Biochemist: The target is a peptidase C39-like domain-containing protein from Bacillota.

Target sequence: MYKNYFISQNDQSFYPESACGIACLSMLLKYHQIAGYDNFEKLAKELNFNVSPEEKGYDNDDMKCGTYPEDIFKYFTKNNINFRMSFYDDEWKDSLKKSPVMVMMTGNEEEFGLRNSHWVLLVKRDKDFFTYLDPYETMISNNYVKHIWSGDFRKYYTGIACQVIKCNWNQCLSTKPNRTAIGGNYE

Starting binder: GKGSAIVSVLITLLYAKENGSMSEDDIKKTARNALKELRKNRDKLKKYLSEEEIDEIEKMLEELAS

Predicted structure:
């Protein structure tokens, strides 16, 4: 099941150390059968991977750049992909059964998403824990399916999540859903 | 991602406002959520951002939320 769309950052020929966001985005695209999931280098370029912090408007304290939430937002917007990006809200939890959700986690135990961020793909919610795919693990390791207790998830979760949506809850597909006013709450 | 998550939210909202890719209501709602998180976590943010940087971010989010 999960192996059908799992994509490891460490199974790619380049960008292994900071490519978790690219891998998670690729998994979302593959799950939804959206073109572009199989060209990691092109995704990296479209996501401004390794573009200097100065060119992105950040200060220089973060010398190594991964994939930033704003570049994921721009990617979905520019490619007319229907999506929800959540900033400090829980709305994605109810739609996790319809689509995996990529979430930004801190690498430290009590960081407010400031440094050492890691993207993982949530795939299932249970009463006491989440199941996620960790793109750091390889396909061969068979160790990419992981679990996190809900309390620990809340501690490390930065509040930033993104998922592809197929159709709004009230209407069928909009022909051009991301042109005017749609971000984290697309119908 | 690098830097503060709150900075990425601010940059996203400014982009969305400039090109019309979020409704005004969605921008205001998101800015209010971000302000709540910034204020709740101000002491943790001080480990990585100066007081002046945090004040500037808060001011910009307040403008977006208004």
């Amino acid at each position: 099941m999960y192996k059908n769309y799992f994509i490891s950052q460490n199974d790619q020929s380049f960008y292994p150390e900071s490519a978790c966001g690219i891998a998670c985005l690729s998994m979302l695209l593959k799950y939804h059968q959206i073109a572009g999931y199989d060209n990691f280098e092109k995704l990296a370029k479209e996501l401004n991977f390794n573009v200097s912090p100065e060119e992105k408007g950040y200060d220089n304290d973060d010398m190594k750049c991964g994939t930033y939430p704003e570049d994921i937002f721009k990617y979905f917007t520019k490619n007319n992909i229907n999506f929800r990006m959540s900033f400090y809200d829980d709305e994605w939890k109810d739609s996790l059964k319809k689509s995996p959700v990529m979430v930004m986690m801190t690498g430290n135990e009590e960081e407010f998403g400031l440094r050492n961020s890691h993207w993982v793909l949530l795939v299932k919610r249970d009463k006491d824990f989440f199941t996620y795919l960790d793109p750091y693990e390889t396909m061969i390791s068979n160790n990419y399916v992981k679990h996190i207790w809900s309390g620990d998830f809340r501690k490390y979760y930065t509040g930033i999540a993104c998922q592809v949506i197929k159709c709004n809850w009230n209407q069928c597909l909009s022909t051009k859903p991301n042109r005017t006013a749609i971000g984290g709450n697309y119908e | 991602g690098k830097g503060s998550a709150i900075v990425s939210v601010l940059i996203t909202l400014l982009y969305a406002k400039e090109n019309g890719s979020m409704s005004e209501d969605d921008i205001k709602k998101t800015a209010r959520n971000a302000l709540k998180e910034l204020r709740k976590n101000r002491d943790k943010l001080k480990k990585y951002l100066s007081e002046e940087e945090i004040d500037e971010i808060e001011k910009m989010l307040e403008e977006l939320a208004s």

Structural biologist: All structures and binding outcomes here are computed predictions, not experimental measurements.

Biochemist: Is E37R, in the binder's second helix, predicted to help binding, hinder it, or neither?

Structural biologist: Neither, really. Arginine keeps glutamate's packing against target Y88 and adds a salt bridge to target E111. The binder shifts, however, and its G1 loses a hydrogen bond to target S117, so gains and losses may cancel. The starting design remains the reference.

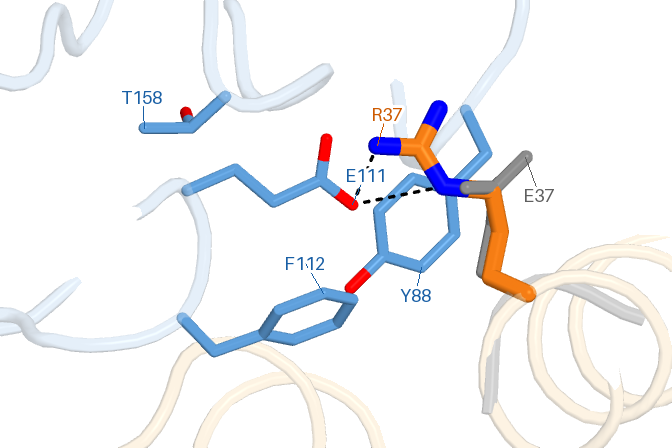
E37R near target Y88 and E111, with the old side chain gray, the new one orange and target residues blue. The close-ups each come from a single predicted structure, whose polar contacts are dashed; only those that persist from model to model count as bonds in the text.

Biochemist: What's the predicted binding verdict on V9L/S21N/Y48H?

Structural biologist: Unfavorable: weaker binding. Binder position 9 still meets target F87 and Y88, and position 21 still meets target F73, but histidine at 48 trades target L114 for G113. Binder M22 and T30 also lose their aromatic partners. No single substitution can be blamed.

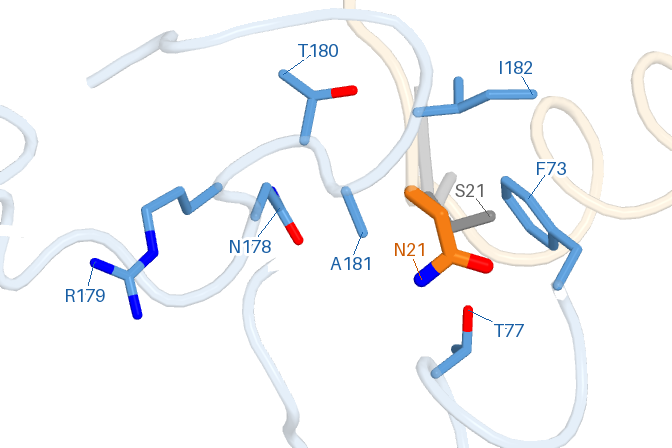
S21N beside target F73 and T77.

Biochemist: Does S8E/Y15E/S21A favor binding or disfavor it in the prediction?

Structural biologist: Strongly disfavors it, and no reliable pose emerges. In the reference, binder S8 hydrogen-bonds to target E70, Y15 lies against target F73 and K74, and S21 touches F73. Glutamate at 8 could repel E70, while glutamate at 15 removes an aromatic surface.

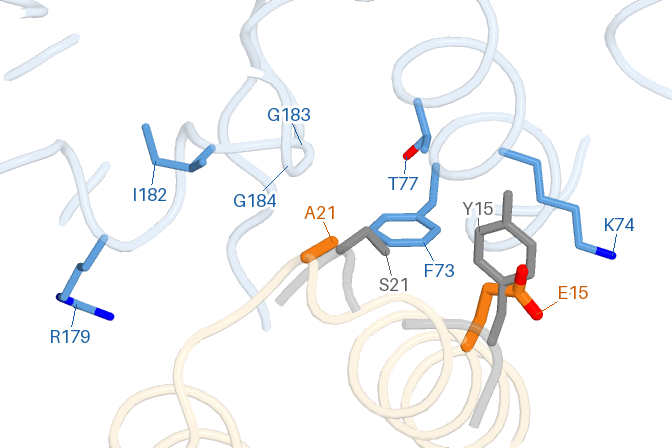
S21A and Y15E near target F73, K74 and T77.

Biochemist: Is K2E/I11L/Y15A neutral for predicted binding?

Structural biologist: No, it's detrimental. Binder position 2 only grazes the target before and after, and leucine at 11 keeps isoleucine's contact with target E70. Alanine at 15 retains target F73 but cannot reach K74, and binder S21 and M22 leave F73. Losing the tyrosine ring may loosen that whole patch.

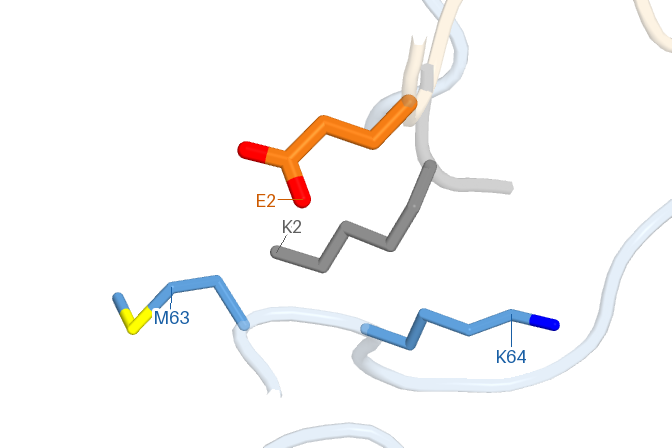
K2E near target M63 and K64, with the old binder laid onto the new pose.

Biochemist: What binding outcome is expected for A5Q/Y15K/A16Y relative to the reference?

Structural biologist: Likely much impaired, with no dependable placement. In the first helix, binder A5 only brushed target Y88 and its neighbors, while Y15 and A16 both lay against target F73. Tyrosine at 16 might crowd that ring, and lysine at 15 might repel target K74.

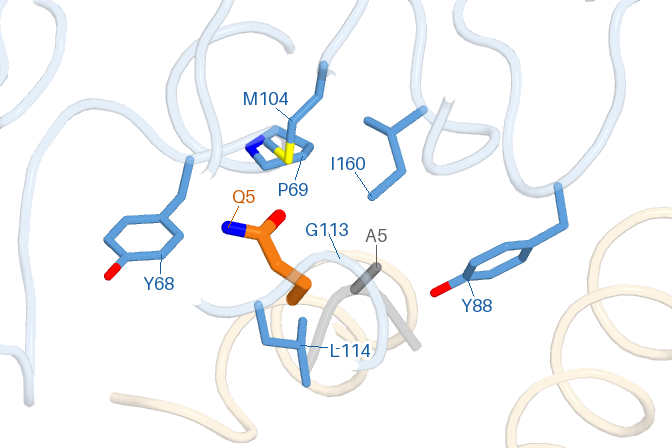
A5Q among target Y88, M104 and I160.

Biochemist: And V9E: a predicted help, a hindrance, or neither?

Structural biologist: A hindrance. Glutamate sits against target F87 and Y88 as valine did, and even hydrogen-bonds to Y88, but the binder moves and its I6 loses Y88. Placing a charge against aromatic rings probably costs more in lost hydration than the bond repays.

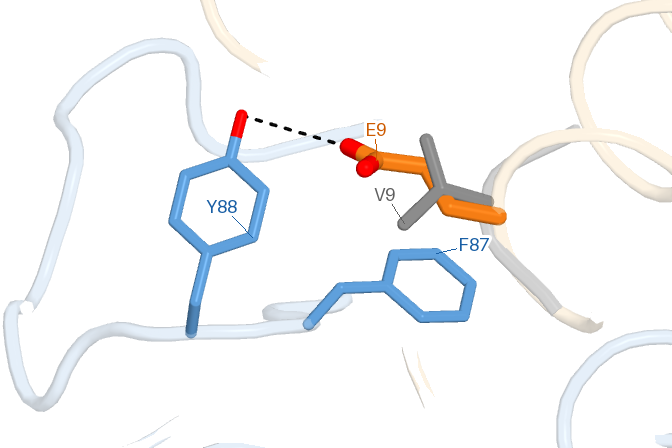
V9E against target F87 and Y88, with the old binder laid onto the new pose.

Biochemist: What's the computed verdict on S8T/A34K/N41V?

Structural biologist: Very unfavorable: much weaker binding, and no trustworthy pose. Binder S8 had contacted target P69 and E70, A34 had met target Y88, and N41 target F112. A branched residue at 8 or a long, charged one at 34 may fit poorly, but that is conjecture.

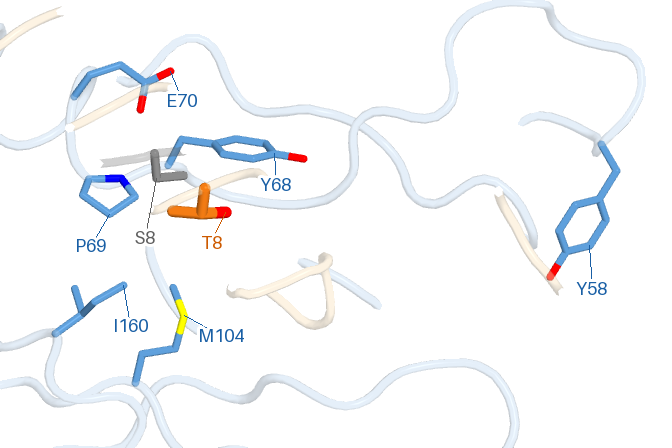
S8T near target P69 and E70.

Biochemist: Is A34L/N41L/K44L modelled to favor binding or disfavor it?

Structural biologist: Strongly disfavors it. Leucine at 34 keeps target Y88, but the leucines at 41 and 44 fail to hold target F112 as asparagine and lysine did. Binder L45 loses F112 too. Extra hydrophobicity apparently cannot replace the original fit of the second helix against this loop.

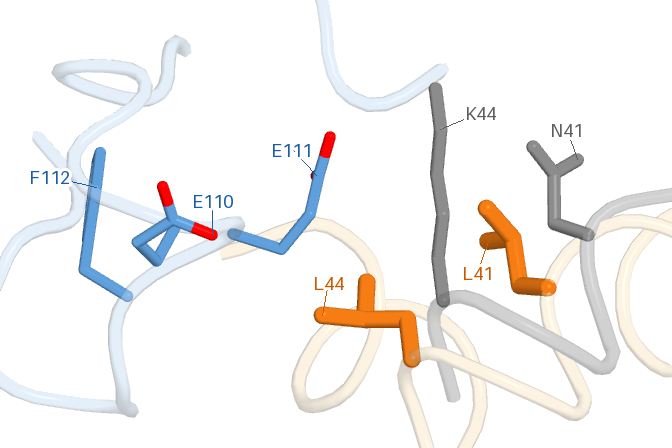
K44L and N41L near target E110, E111 and F112.

Biochemist: Is S8P/S21G/A34I neutral in the prediction?

Structural biologist: No, it's detrimental. Proline at 8 keeps target P69 and reaches L114, but lacks the hydroxyl for bonding to E70 and may distort the helix. Glycine at 21 only skims target F73. Isoleucine at 34 stays on target Y88, while binder I6 and V9 lose it.

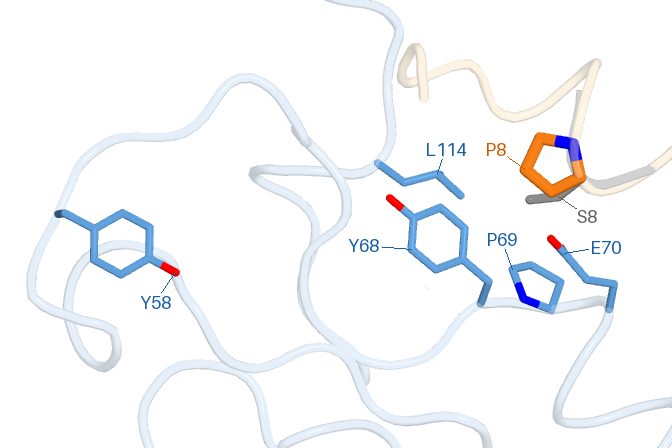
S8P near target P69, E70 and L114.

Biochemist: How is A5E expected to bind relative to the reference?

Structural biologist: Likely comparably. Glutamate rests against target T158 and I160, which alanine only brushed, while binder G1 loses its bond to target S117. There seems to be room for a longer side chain, but little reward.

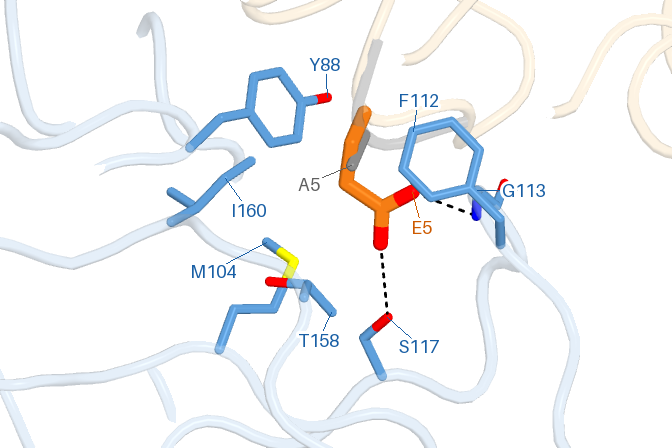
A5E near target T158 and I160.

Biochemist: Is S21A alone predicted to help, hinder, or neither?

Structural biologist: It helps, and becomes the new reference. This binder loop residue touches target F73 either way, and dropping the hydroxyl plausibly suits that nonpolar ring. The pose shifts and binder G1 loses target S117, so the contacts don't fully explain the gain. The trouble with S8E/Y15E/S21A now looks attributable to one or both glutamates.

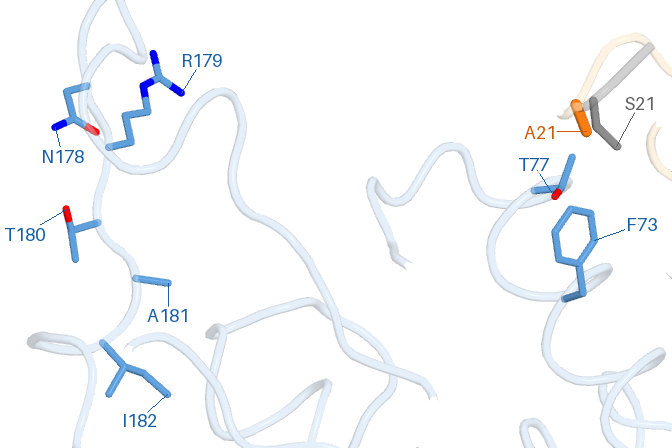
S21A beside target F73 and T77.

Biochemist: With A21 in place, what's the predicted verdict on A5E?

Structural biologist: Indifferent: no real change. Alanine's glancing contacts give way to packing against target Y88, F112 and I160, with a hydrogen bond to Y88. Partly burying the charge may offset those gains.

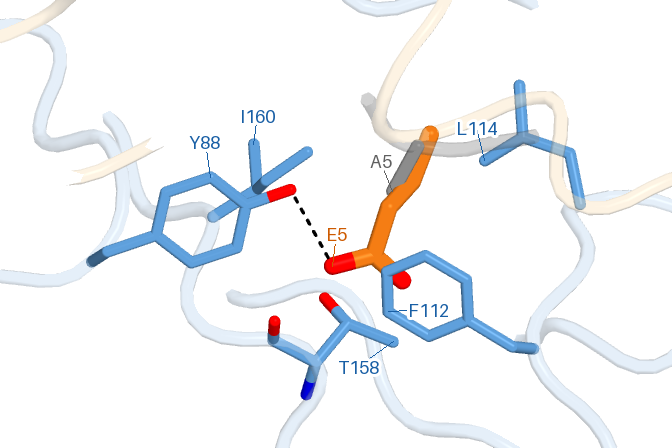
A5E among target Y88, F112 and I160.

Biochemist: Does the prediction for A5V/A21H/A34P favor binding or disfavor it?

Structural biologist: Neither, it seems. Valine fills more of the space among target Y88, F112, L114, T158 and I160. Histidine adds target T77 to F73, and proline keeps target Y88. However, binder K29 loses its salt bridge to target E91, and opposing effects could be hidden here.

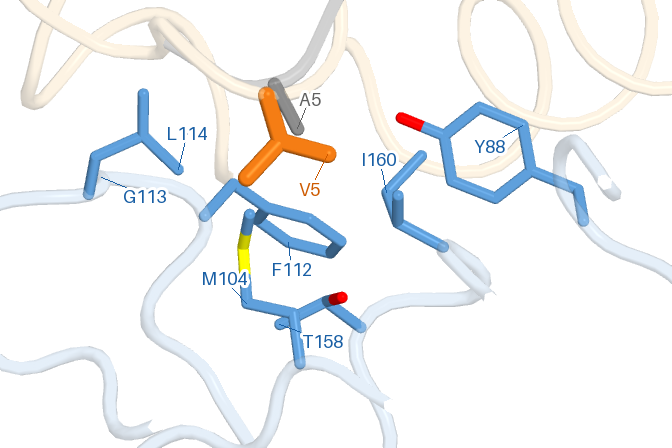
A5V among target Y88, F112, L114 and I160.

Biochemist: Is E37V neutral for computed binding?

Structural biologist: Yes, neutral. Valine retains target Y88 and adds F112. Glutamate, arginine and valine have all been tolerated, suggesting that charge matters little at binder position 37.

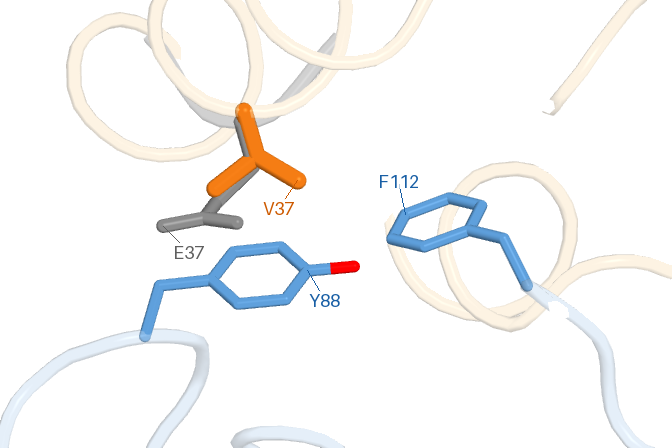
E37V beside target Y88 and F112.

Biochemist: What is the expected binding outcome of G3A/D26E/K47R?

Structural biologist: Likely improved, so all three carry forward into the reference. Binder G3 made a backbone hydrogen bond to target L114; alanine instead bonds to the backbone of F112 and G113 and nestles against all three. Binder G1 now bonds to target R115 and S117, and K2 meets target T106. Position 26 has no lasting contact either way, and position 47 loses its bond to the backbone of target E110. Alanine may steady the start of the helix, though its contribution isn't isolated.

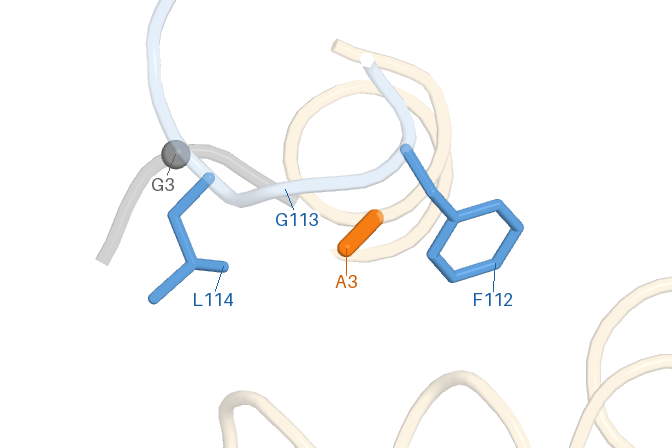
G3A against target F112, G113 and L114, with the old binder laid onto the new pose.

Biochemist: Is A3N/V7Y/Y48H a predicted help, a hindrance, or neither?

Structural biologist: A hindrance. Tyrosine at 7 reaches target G57 and Y58, where valine had no stable partner. But positions 3 and 48 both lose their hold on the target's F112–L114 loop, and binder G1 loses target R115. The new patch apparently doesn't compensate.

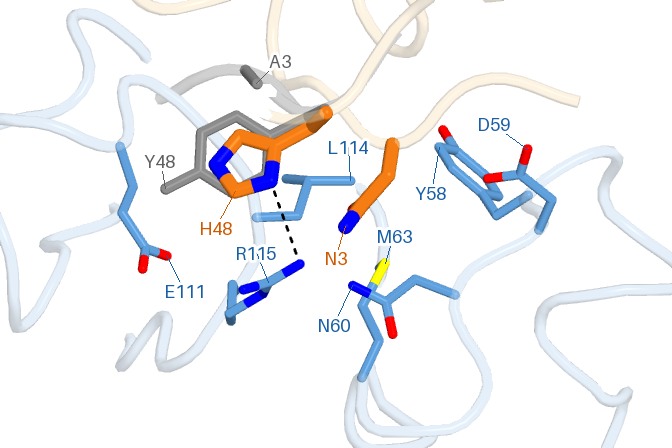
A3N and Y48H near target Y58, E111 and L114, with the old binder laid onto the new pose.

Biochemist: What's the modelled binding verdict on G1N/S23T/Y48W?

Structural biologist: Unfavorable: weaker binding. Asparagine keeps the backbone bond to target S117 but loses the one to R115. Tryptophan gives up tyrosine's packing on target F112–L114 and merely grazes D62. Binder position 23 stays out of steady contact, and K2 loses target T106, K155 and T158.

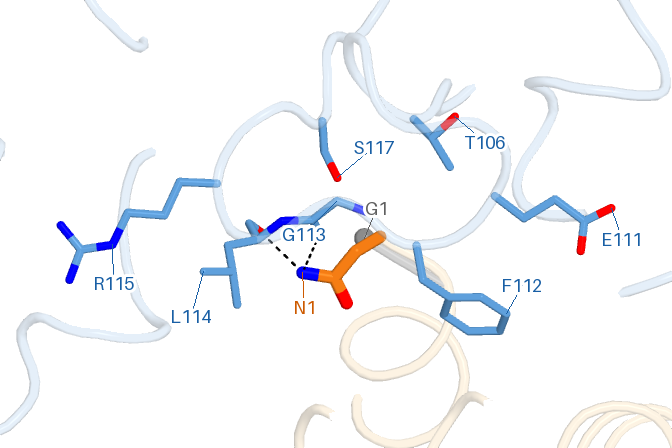
G1N near target R115 and S117.

Biochemist: Is G1N alone predicted to favor binding or disfavor it?

Structural biologist: Disfavors it. Again the bond to target S117 survives and the one to R115 disappears, while binder K2 loses target F112 and A3 loses G113. Glycine's small size and flexibility probably let the binder's tip settle against this loop.

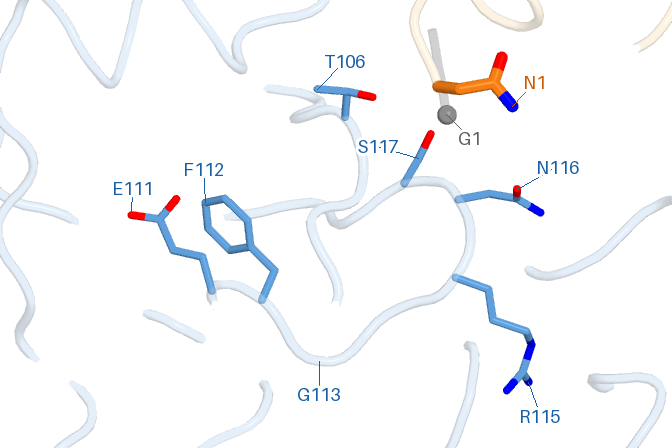
G1N beside target G113, R115 and S117.

Biochemist: Which design comes out best overall?

Structural biologist: The one carrying G3A/S21A/D26E/K47R, which has a confidently modelled interface and is predicted to bind better than the start.

Final binder: GKASAIVSVLITLLYAKENGAMSEDEIKKTARNALKELRKNRDKLKRYLSEEEIDEIEKMLEELAS

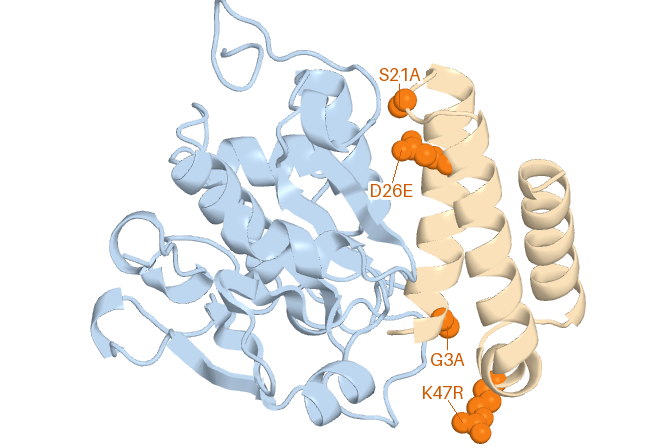
The final complex, with the target pale blue, the binder pale orange and side chains differing from the start as orange spheres.

Biochemist: So what does this target want from a binder?

Structural biologist: The predictions favor close, largely nonpolar packing on target F73, F87 and Y88, plus a snug fit along its F112–S117 loop. On the binder, the clearest single-substitution evidence supports glycine at 1, valine over glutamate at 9, and alanine over serine at 21.

Combined variants suggest, less firmly, keeping binder A3 and Y48 against that loop, N41 and K44 beside target F112, S8 bonded to target E70, and Y15 across target F73 and K74. Binder positions 5 and 37 tolerate varied chemistry. The predictions argue against charge at 9, a bulkier residue at 1, replacing either tyrosine at 15 or 48, and adding contacts at the expense of the existing fit.